Substitutions in a Minibinder for a DUF7344 Protein

The target is a DUF7344 domain-containing protein from Natronococcus.

Target sequence: MGSENYTVSVSHRSDEILSSLSNTQRRRVMLYLQQEGPASKSEIAHQLITWKYDSHSDEISDKAVKRVKMNLHHKHLPELKDAGLVEYDRRSEMVLVRDLPELAELCLDHCESADLPS

Starting sequence of the 66-residue minibinder: SRLRGLSPEEKAAYRAEGLARFAELRRRARAILKSQLGDAYQALEDRLGRLIESLIADMERFLEEN

Co-folded model of the target and the binder:
């Protein structure tokens, strides 16, 4: 029994969007990509580290950097991809935003001032 | 540049503006979900609530740090 019901499909995707964007780091990934366009995983990780540790701190340990990169690679990007919010372009090795659903755009717009430093 | 973080009045204004923004987000997101899902949107009400709670928690953490 396949779901022929538009509502089931939209409900599943909406749940994925809300779940995916309930995390500050995942929202920051999306906001970065909206601002800068396609970016490599390394570029994204660098920006997340900068925002999390207020950049240039001598207190940023190698362990903390590794944890941010591992979370991005194993958790955040897969969750964003599964929610249909990002794609990985194998040819350029870039992560990019595809067409954002209205719900996702709304969430990001209302969270930006809280998620990003001014 | 400032010598220190936000004043109590600035924190109060920031909090009030943030709460208003998140309330508006909740209202608009609920309208979108109801429009698309009808009665089925109810299964997502708690998820939307958790998103809003997460945003409020992040805002409060920012205010504690500044």
């Amino acid at each position: 029994m396949g779901s022929e019901n538009y509502t089931v499909s939209v409900s599943h995707r909406s749940d994925e969007i809300l779940s995916s964007l309930s995390n500050t780091q995942r929202r920051r990934v999306m906001l970065y990509l909206q601002q800068e366009g396609p970016a490599s995983k390394s570029e994204i990780a660098h920006q997340l580290i900068t925002w999390k540790y207020d950049s240039h701190s001598d207190e940023i340990s190698d362990k903390a950097v590794k944890r941010v990169k591992m979370n991005l690679h194993h958790k955040h990007l897969p969750e964003l991809k599964d929610a249909g919010l990002v794609e990985y372009d194998r040819r350029s090795e870039m992560v990019l935003v595809r067409d954002l659903p209205e719900l996702a755009e709304l969430c990001l717009d209302h969270c930006e001032s809280a998620d990003l430093p001014s | 540049s400032r010598l220190r973080g936000l004043s109590p009045e600035e924190k109060a204004a920031y909090r009030a503006e943030g709460l208003a923004r998140f309330a508006e987000l909740r209202r608009r997101a609920r309208a979108i979900l109801k429009s698309q899902l009808g009665d089925a949107y109810q299964a997502l009400e708690d998820r939307l609530g958790r998103l809003i709670e997460s945003l409020i928690a992040d805002m409060e953490r920012f205010l504690e740090e500044n």

Nothing here has been measured in the laboratory: the structures and all effects on binding are computed predictions.

L48D is predicted to impair binding severely relative to the baseline, the best design so far and at this point the starting binder. Binder L48, in the second helix, rests against target L18, whereas the variant has no reliably modelled position on the target. Aspartate is shorter than leucine and charged, so it likely forfeits a hydrophobic contact while being costly to remove from water.

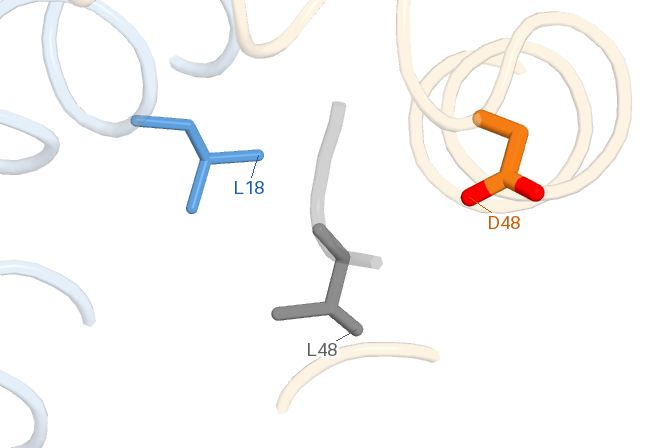
L48D beside target L18, with the variant laid onto the baseline pose and the old side chain in gray, the new one in orange and the target in blue. In every panel, a dashed line is a polar contact in that particular model; the discussion ignores those that don't recur across predictions.

Carrying L55V+D58L, the binder is predicted to underperform the baseline by a wide margin. In the second helix, binder L55 lies against target R27 and C111. Binder D58 hydrogen-bonds to target T24 and forms a salt bridge with R27, although it is also near the like charge of target D115. The variant cannot be placed with confidence. Leucine at 58 would remove that repulsion along with both polar bonds, and valine at 55 has less reach, so either substitution could be responsible.

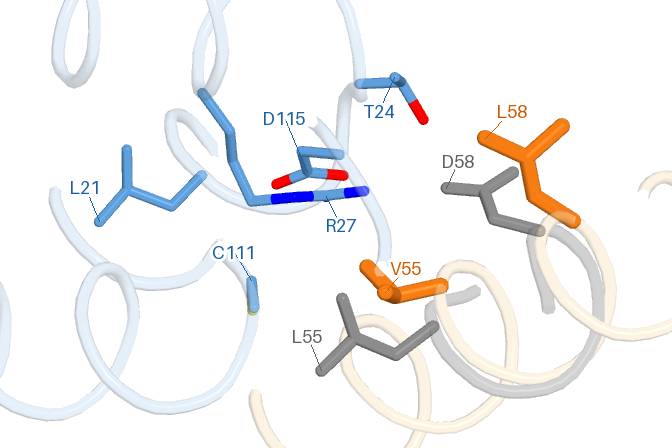
L55V+D58L laid onto the baseline pose, with target L21, T24, R27, C111 and D115.

The binder is changed by L51S, and the predicted result is a large impairment of binding. Binder L51, one helical turn beyond L48, touches target S22, and with serine in its place no dependable complex emerges. A polar neighbor does not necessarily call for a polar partner: the nonpolar bulk of leucine seems to matter more here than any hydrogen bond serine could offer.

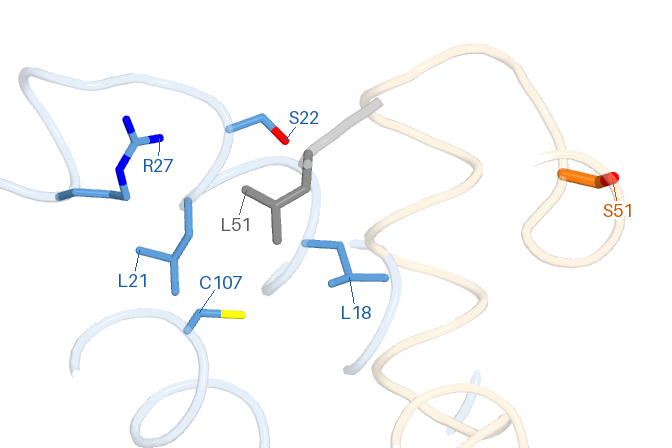
L51S laid onto the baseline pose, with target L18, L21, S22, R27 and C107.

Set against the baseline, the L37G+L48W variant is expected to bind far more weakly. Binder L37, in the first helix, covers T7, V10 and S11 on a target helix. Glycine removes that side chain and loosens the backbone, while tryptophan at binder position 48 may be too large for the space beside target L18. The model finds no convincing arrangement for the variant, and the two effects cannot be separated.

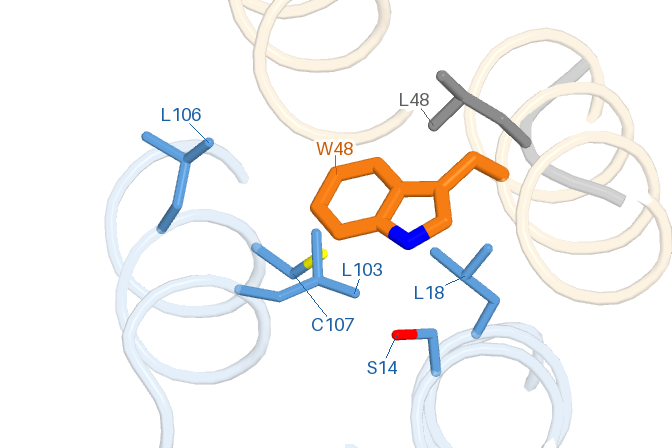
L48W from the L37G+L48W variant, laid onto the baseline pose, with target S14, L18, L103, L106 and C107.

For the R28M+L48M variant, computed binding is much weaker than that of the baseline. Binder R28, in the first helix, leans on target L106, and binder L48 on target L18. Methionine is a plausible partner for either leucine, yet the binding mode becomes uncertain. Losing the charge at 28 or the branched shape at 48 could matter, but the old contacts do not settle which.

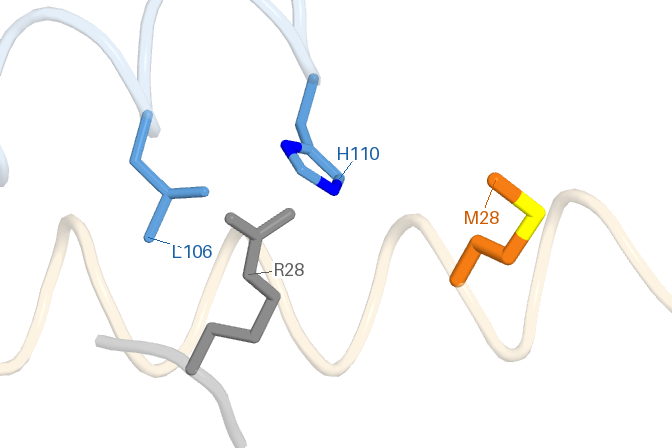
R28M from the R28M+L48M variant, laid onto the baseline pose, with target L106 and H110.

The L48N variant is expected to bind far more weakly than the baseline. Asparagine is close to leucine in size and has no charge, but it puts a polar amide where the binder meets target L18, and no trustworthy pose results. Taken with L48D, this suggests that polarity is unwelcome at this position even without a charge.

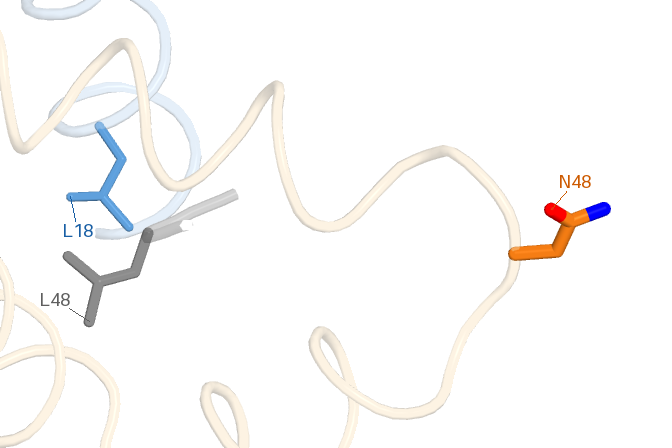
L48N laid onto the baseline pose, with target L18.

Q36M+L48A is predicted to weaken binding greatly. Binder Q36, in the first helix, touches target V10, and methionine would replace its amide with a nonpolar tip. Alanine at binder position 48 is likely too short to reach target L18. Neither contact can be followed in the variant, whose placement is unreliable. Although the pairing obscures the cause, every variant that replaces L48 has fared badly, which is consistent with a need for both the shape and the hydrophobicity of leucine.

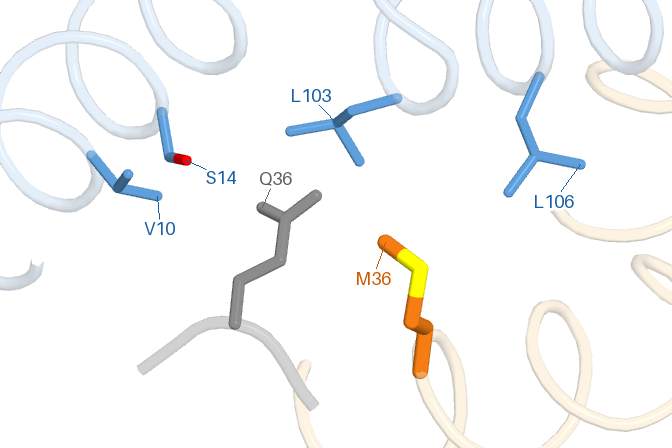
Q36M from the Q36M+L48A variant, laid onto the baseline pose, with target V10, S14, L103 and L106.

With L44M+L51A, the binder falls far short of the baseline in predicted binding. Both positions lie in the second helix, where binder L44 sits against target D15 and binder L51 against target S22. The variant has no well-defined position on the target. Alanine, like serine, strips most of the side chain from position 51, but methionine at 44 may also contribute.

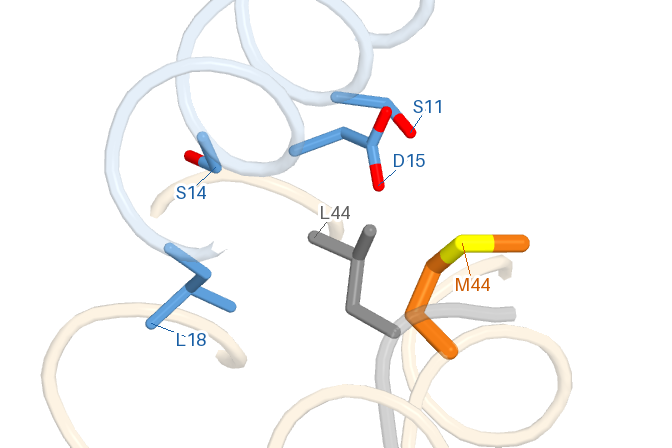
L44M from the L44M+L51A variant, laid onto the baseline pose, with target S11, S14, D15 and L18.

The first helix is changed by R21E+L33I, and what follows in the prediction is an impairment of binding. Binder R21 lies along target H110 and hydrogen-bonds to target S113, while binder L33 only grazes target S14, L18 and L103. The modelled complex of the variant is doubtful. Glutamate reverses the charge at 21 near the acidic target residue D109, and isoleucine is somewhat less suited to a helix than leucine, so both are possible causes.

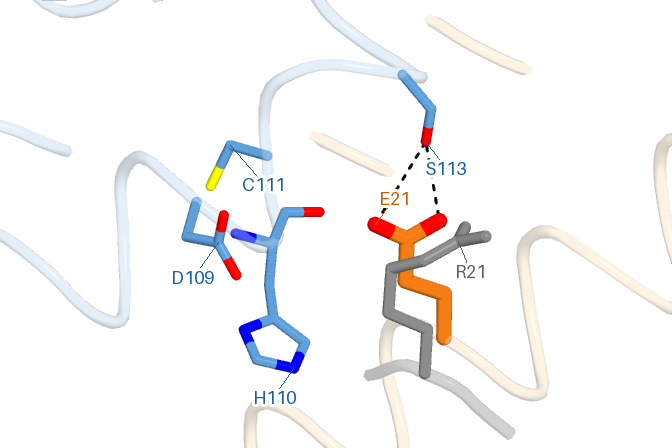
R21E from the R21E+L33I variant, with target D109, H110, C111 and S113.

Between the Q36R variant and the baseline, the variant is predicted to bind much more weakly. The binder's glutamine rests on target V10, and the arginine variant finds no secure pose. A longer, charged side chain may be difficult to accommodate next to that small nonpolar residue.

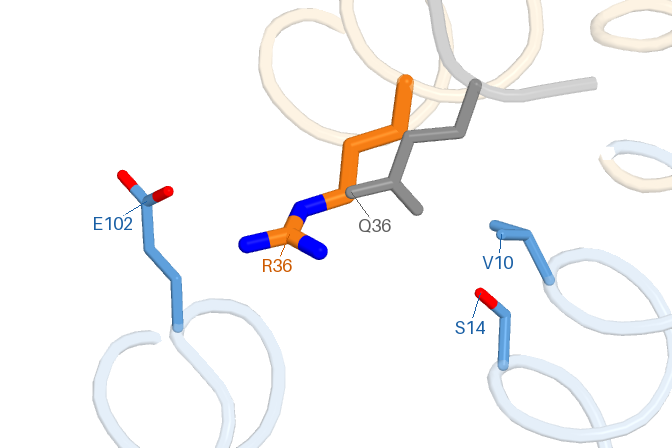
Q36R with target V10, S14 and E102.

The modelled binding of the L51Q variant is far weaker than that of the baseline. Glutamine restores the length that serine and alanine lack, yet the binder again loses its well-defined seat, in which L51 meets target S22. Length alone is apparently insufficient, and a side chain that is both bulky and nonpolar best fits the results at this position.

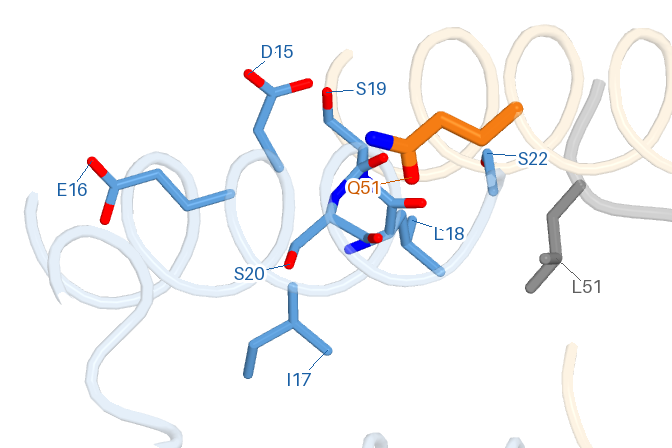
L51Q laid onto the baseline pose, with target D15 through S20 and S22.

The Q36L variant is expected to show much weaker binding than the baseline. Leucine looks like a natural partner for target V10, but this complex is also too uncertain to interpret. Since charged and nonpolar replacements both fare poorly, binder position 36 may depend on the particular shape or neutral amide of glutamine. The contact with V10 does not by itself explain the preference.

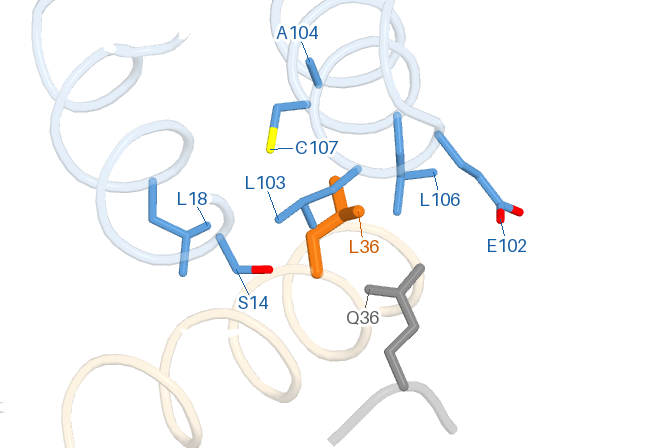
Q36L laid onto the baseline pose, with target S14, L18, E102, L103, A104, L106 and C107.

E17F+L44N is predicted to improve binding greatly, and this variant becomes the baseline. Binder position 17, in the first helix, has no persistent contact with the target as either glutamate or phenylalanine. At binder position 44, leucine lies against target D15, whereas asparagine only brushes target S11.

The binder also shifts on the target. Its I32 gains contact with target L103, its R47 hydrogen-bonds to target S11, and its L51 moves from target S22 to D15. The hydrogen bond from binder R21 to target S113 disappears, as does the contact between binder L48 and target L18, so that leucine pairing is evidently not essential in every pose. Phenylalanine might act by stabilizing the binder's own fold, but this variant cannot assign the gain to either substitution.

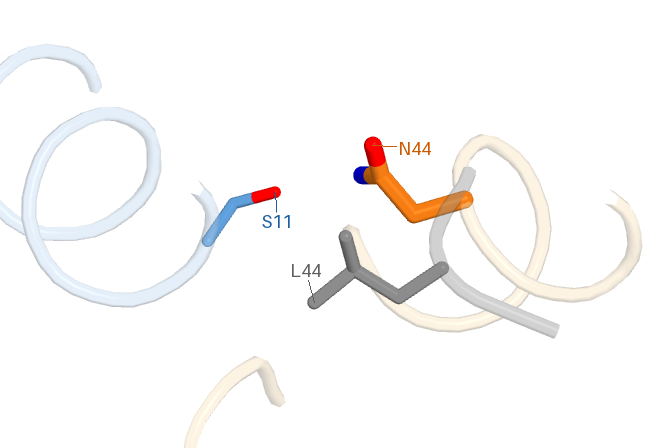
L44N from the E17F+L44N variant, with the old binder laid onto the new pose and target S11 drawn.

Bearing I32H, the binder is predicted to underperform the new baseline severely. Binder I32, in the first helix, nestles against E102, L103 and L106 of a target helix, and the histidine variant cannot be positioned reliably. A flat, polar ring is probably a poor substitute for a branched aliphatic group on this largely hydrophobic patch.

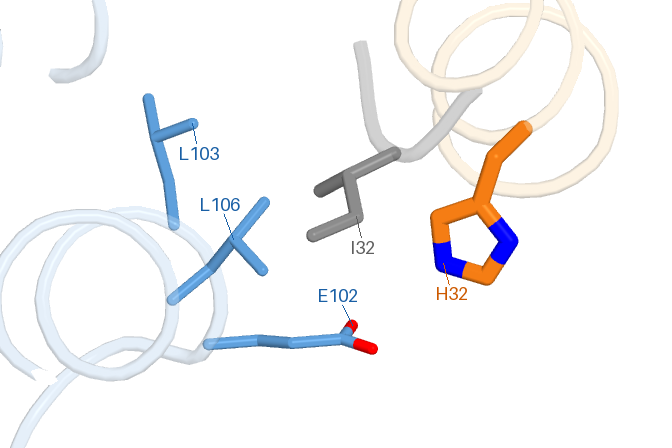
I32H laid onto the baseline pose, with target E102, L103 and L106.

The binder is changed by Q42E, with a predicted enhancement of binding, and the substitution joins E17F+L44N in the baseline. Neither glutamine nor glutamate at this second-helix position touches the target consistently. Nearby, however, binder A40 settles on target V10, binder A43 meets target T7, and binder N44 hydrogen-bonds to the backbone of T7. The effect seems indirect, perhaps because a negative charge near the start of a helix tends to stabilize it.

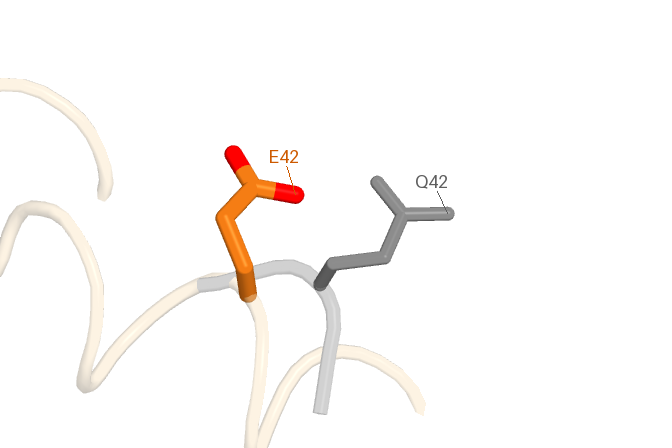
Q42E, with no target residue close enough to be drawn.

Compared with the baseline, the R28Q variant is predicted to bind about equally well, and the baseline stands. Glutamine at binder position 28 rests on target L106 just as arginine does. The contact probably uses the methylene groups that both side chains share, making the positive charge dispensable. This casts suspicion on L48M in the earlier R28M+L48M variant, though methionine at 28 is untested alone.

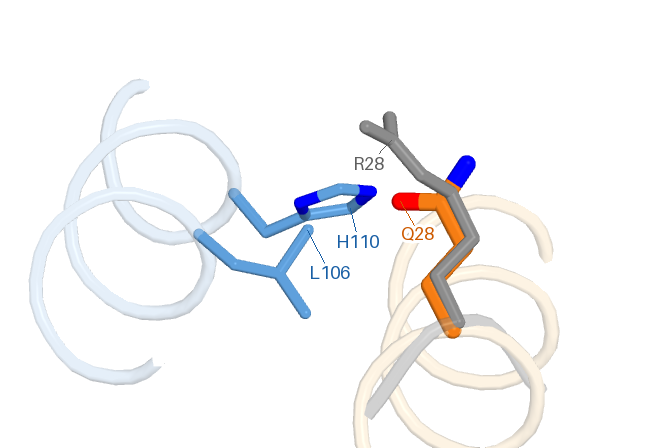
R28Q with target L106 and H110.

For the F22L variant, computed binding is on par with that of the baseline, so phenylalanine stays. Binder F22, in the first helix, only skims target H110 and A114, and leucine makes no lasting contact. The contacts that binder A40, A43 and N44 gained with Q42E also vanish. Their loss at no evident cost suggests that they, like the light touch of F22, contribute little.

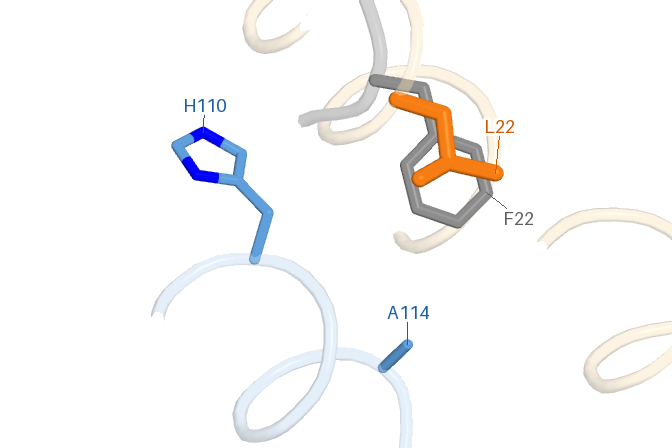
F22L with target H110 and A114.

The I32V variant is expected to bind about as well as the baseline, and it is not carried forward. Binder V32 still meets target E102 and L103 but no longer reaches L106. Together with I32H, this suggests that the position needs a branched, nonpolar side chain and can spare one carbon.

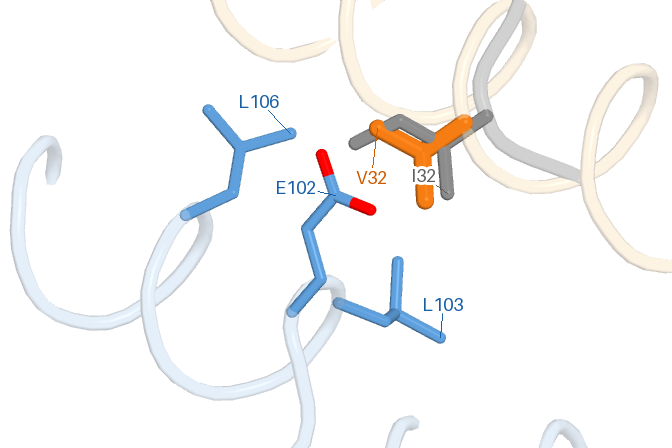
I32V with target E102, L103 and L106.

N44L is predicted to improve binding, and the variant becomes the baseline. The substitution restores the starting residue at binder position 44, trading a hydrogen bond to the backbone of target T7 for contact with target D15. The pose shifts again: binder Y14 reaches target A114 and L116, and binder Q36 lies against target V10, while binder I32 leaves target L103 and L106 and binder A40 leaves V10.

Leucine may help by favoring a helix more than asparagine does, or by supporting this new pose. Because it is preferred in a direct comparison, the earlier gain from E17F+L44N more likely comes from E17F, although that substitution is never tested alone.

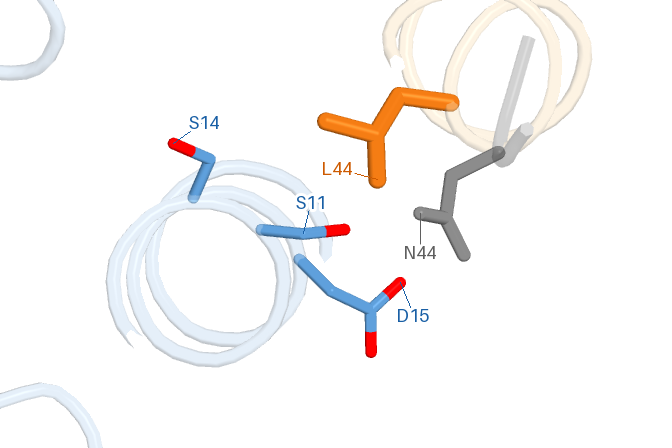
N44L with the old binder laid onto the new pose, showing target S11, S14 and D15.

The best design overall is therefore the starting binder with E17F+Q42E. It has a confidently modelled interface and is predicted to bind far better than the starting design, although neither new side chain makes steady contact with the target when introduced.

Final sequence: SRLRGLSPEEKAAYRAFGLARFAELRRRARAILKSQLGDAYEALEDRLGRLIESLIADMERFLEEN

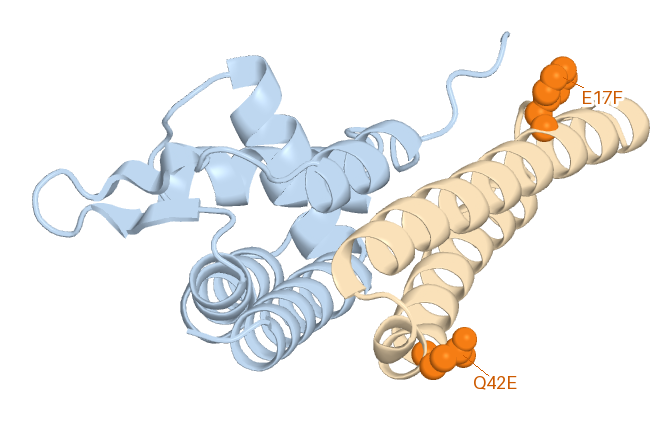
The whole final complex, with the target in pale blue, the binder in pale orange and the side chains that differ from the start as orange spheres.

Against this target, the predictions favor a binder whose second helix presents a row of leucines: L44 against target D15, L48 against target L18, L51 against target L21 and C107, and L55 against target R27 and C111. The evidence is strongest at 48 and 51, where single polar replacements are very damaging. Polar contacts flank this row, with binder R47 paired to target D15, binder S54 bonded to target R27, and binder D58 engaging target T24 and R27. Their individual contributions are not isolated.

On the first helix, the predictions favor glutamine at 36 beside target V10 and isoleucine or valine at 32 near target E102, while position 28 accepts arginine or glutamine against target L106. Binder L37 covers target T7, V10 and S11, binder R21 and L25 meet target H110, and binder L6 and Y14 reach the target loop at L116, although none of these is varied alone.

The predictions disfavor polar side chains at binder positions 48 and 51, histidine at 32, and arginine or leucine at 36. Paired substitutions also counsel caution about shrinking L37, L48, L51 or L55 and about replacing R21 or D58. What the predictions favor is keeping these contact residues and supporting them with phenylalanine at 17 and glutamate at 42, away from direct contact with the target.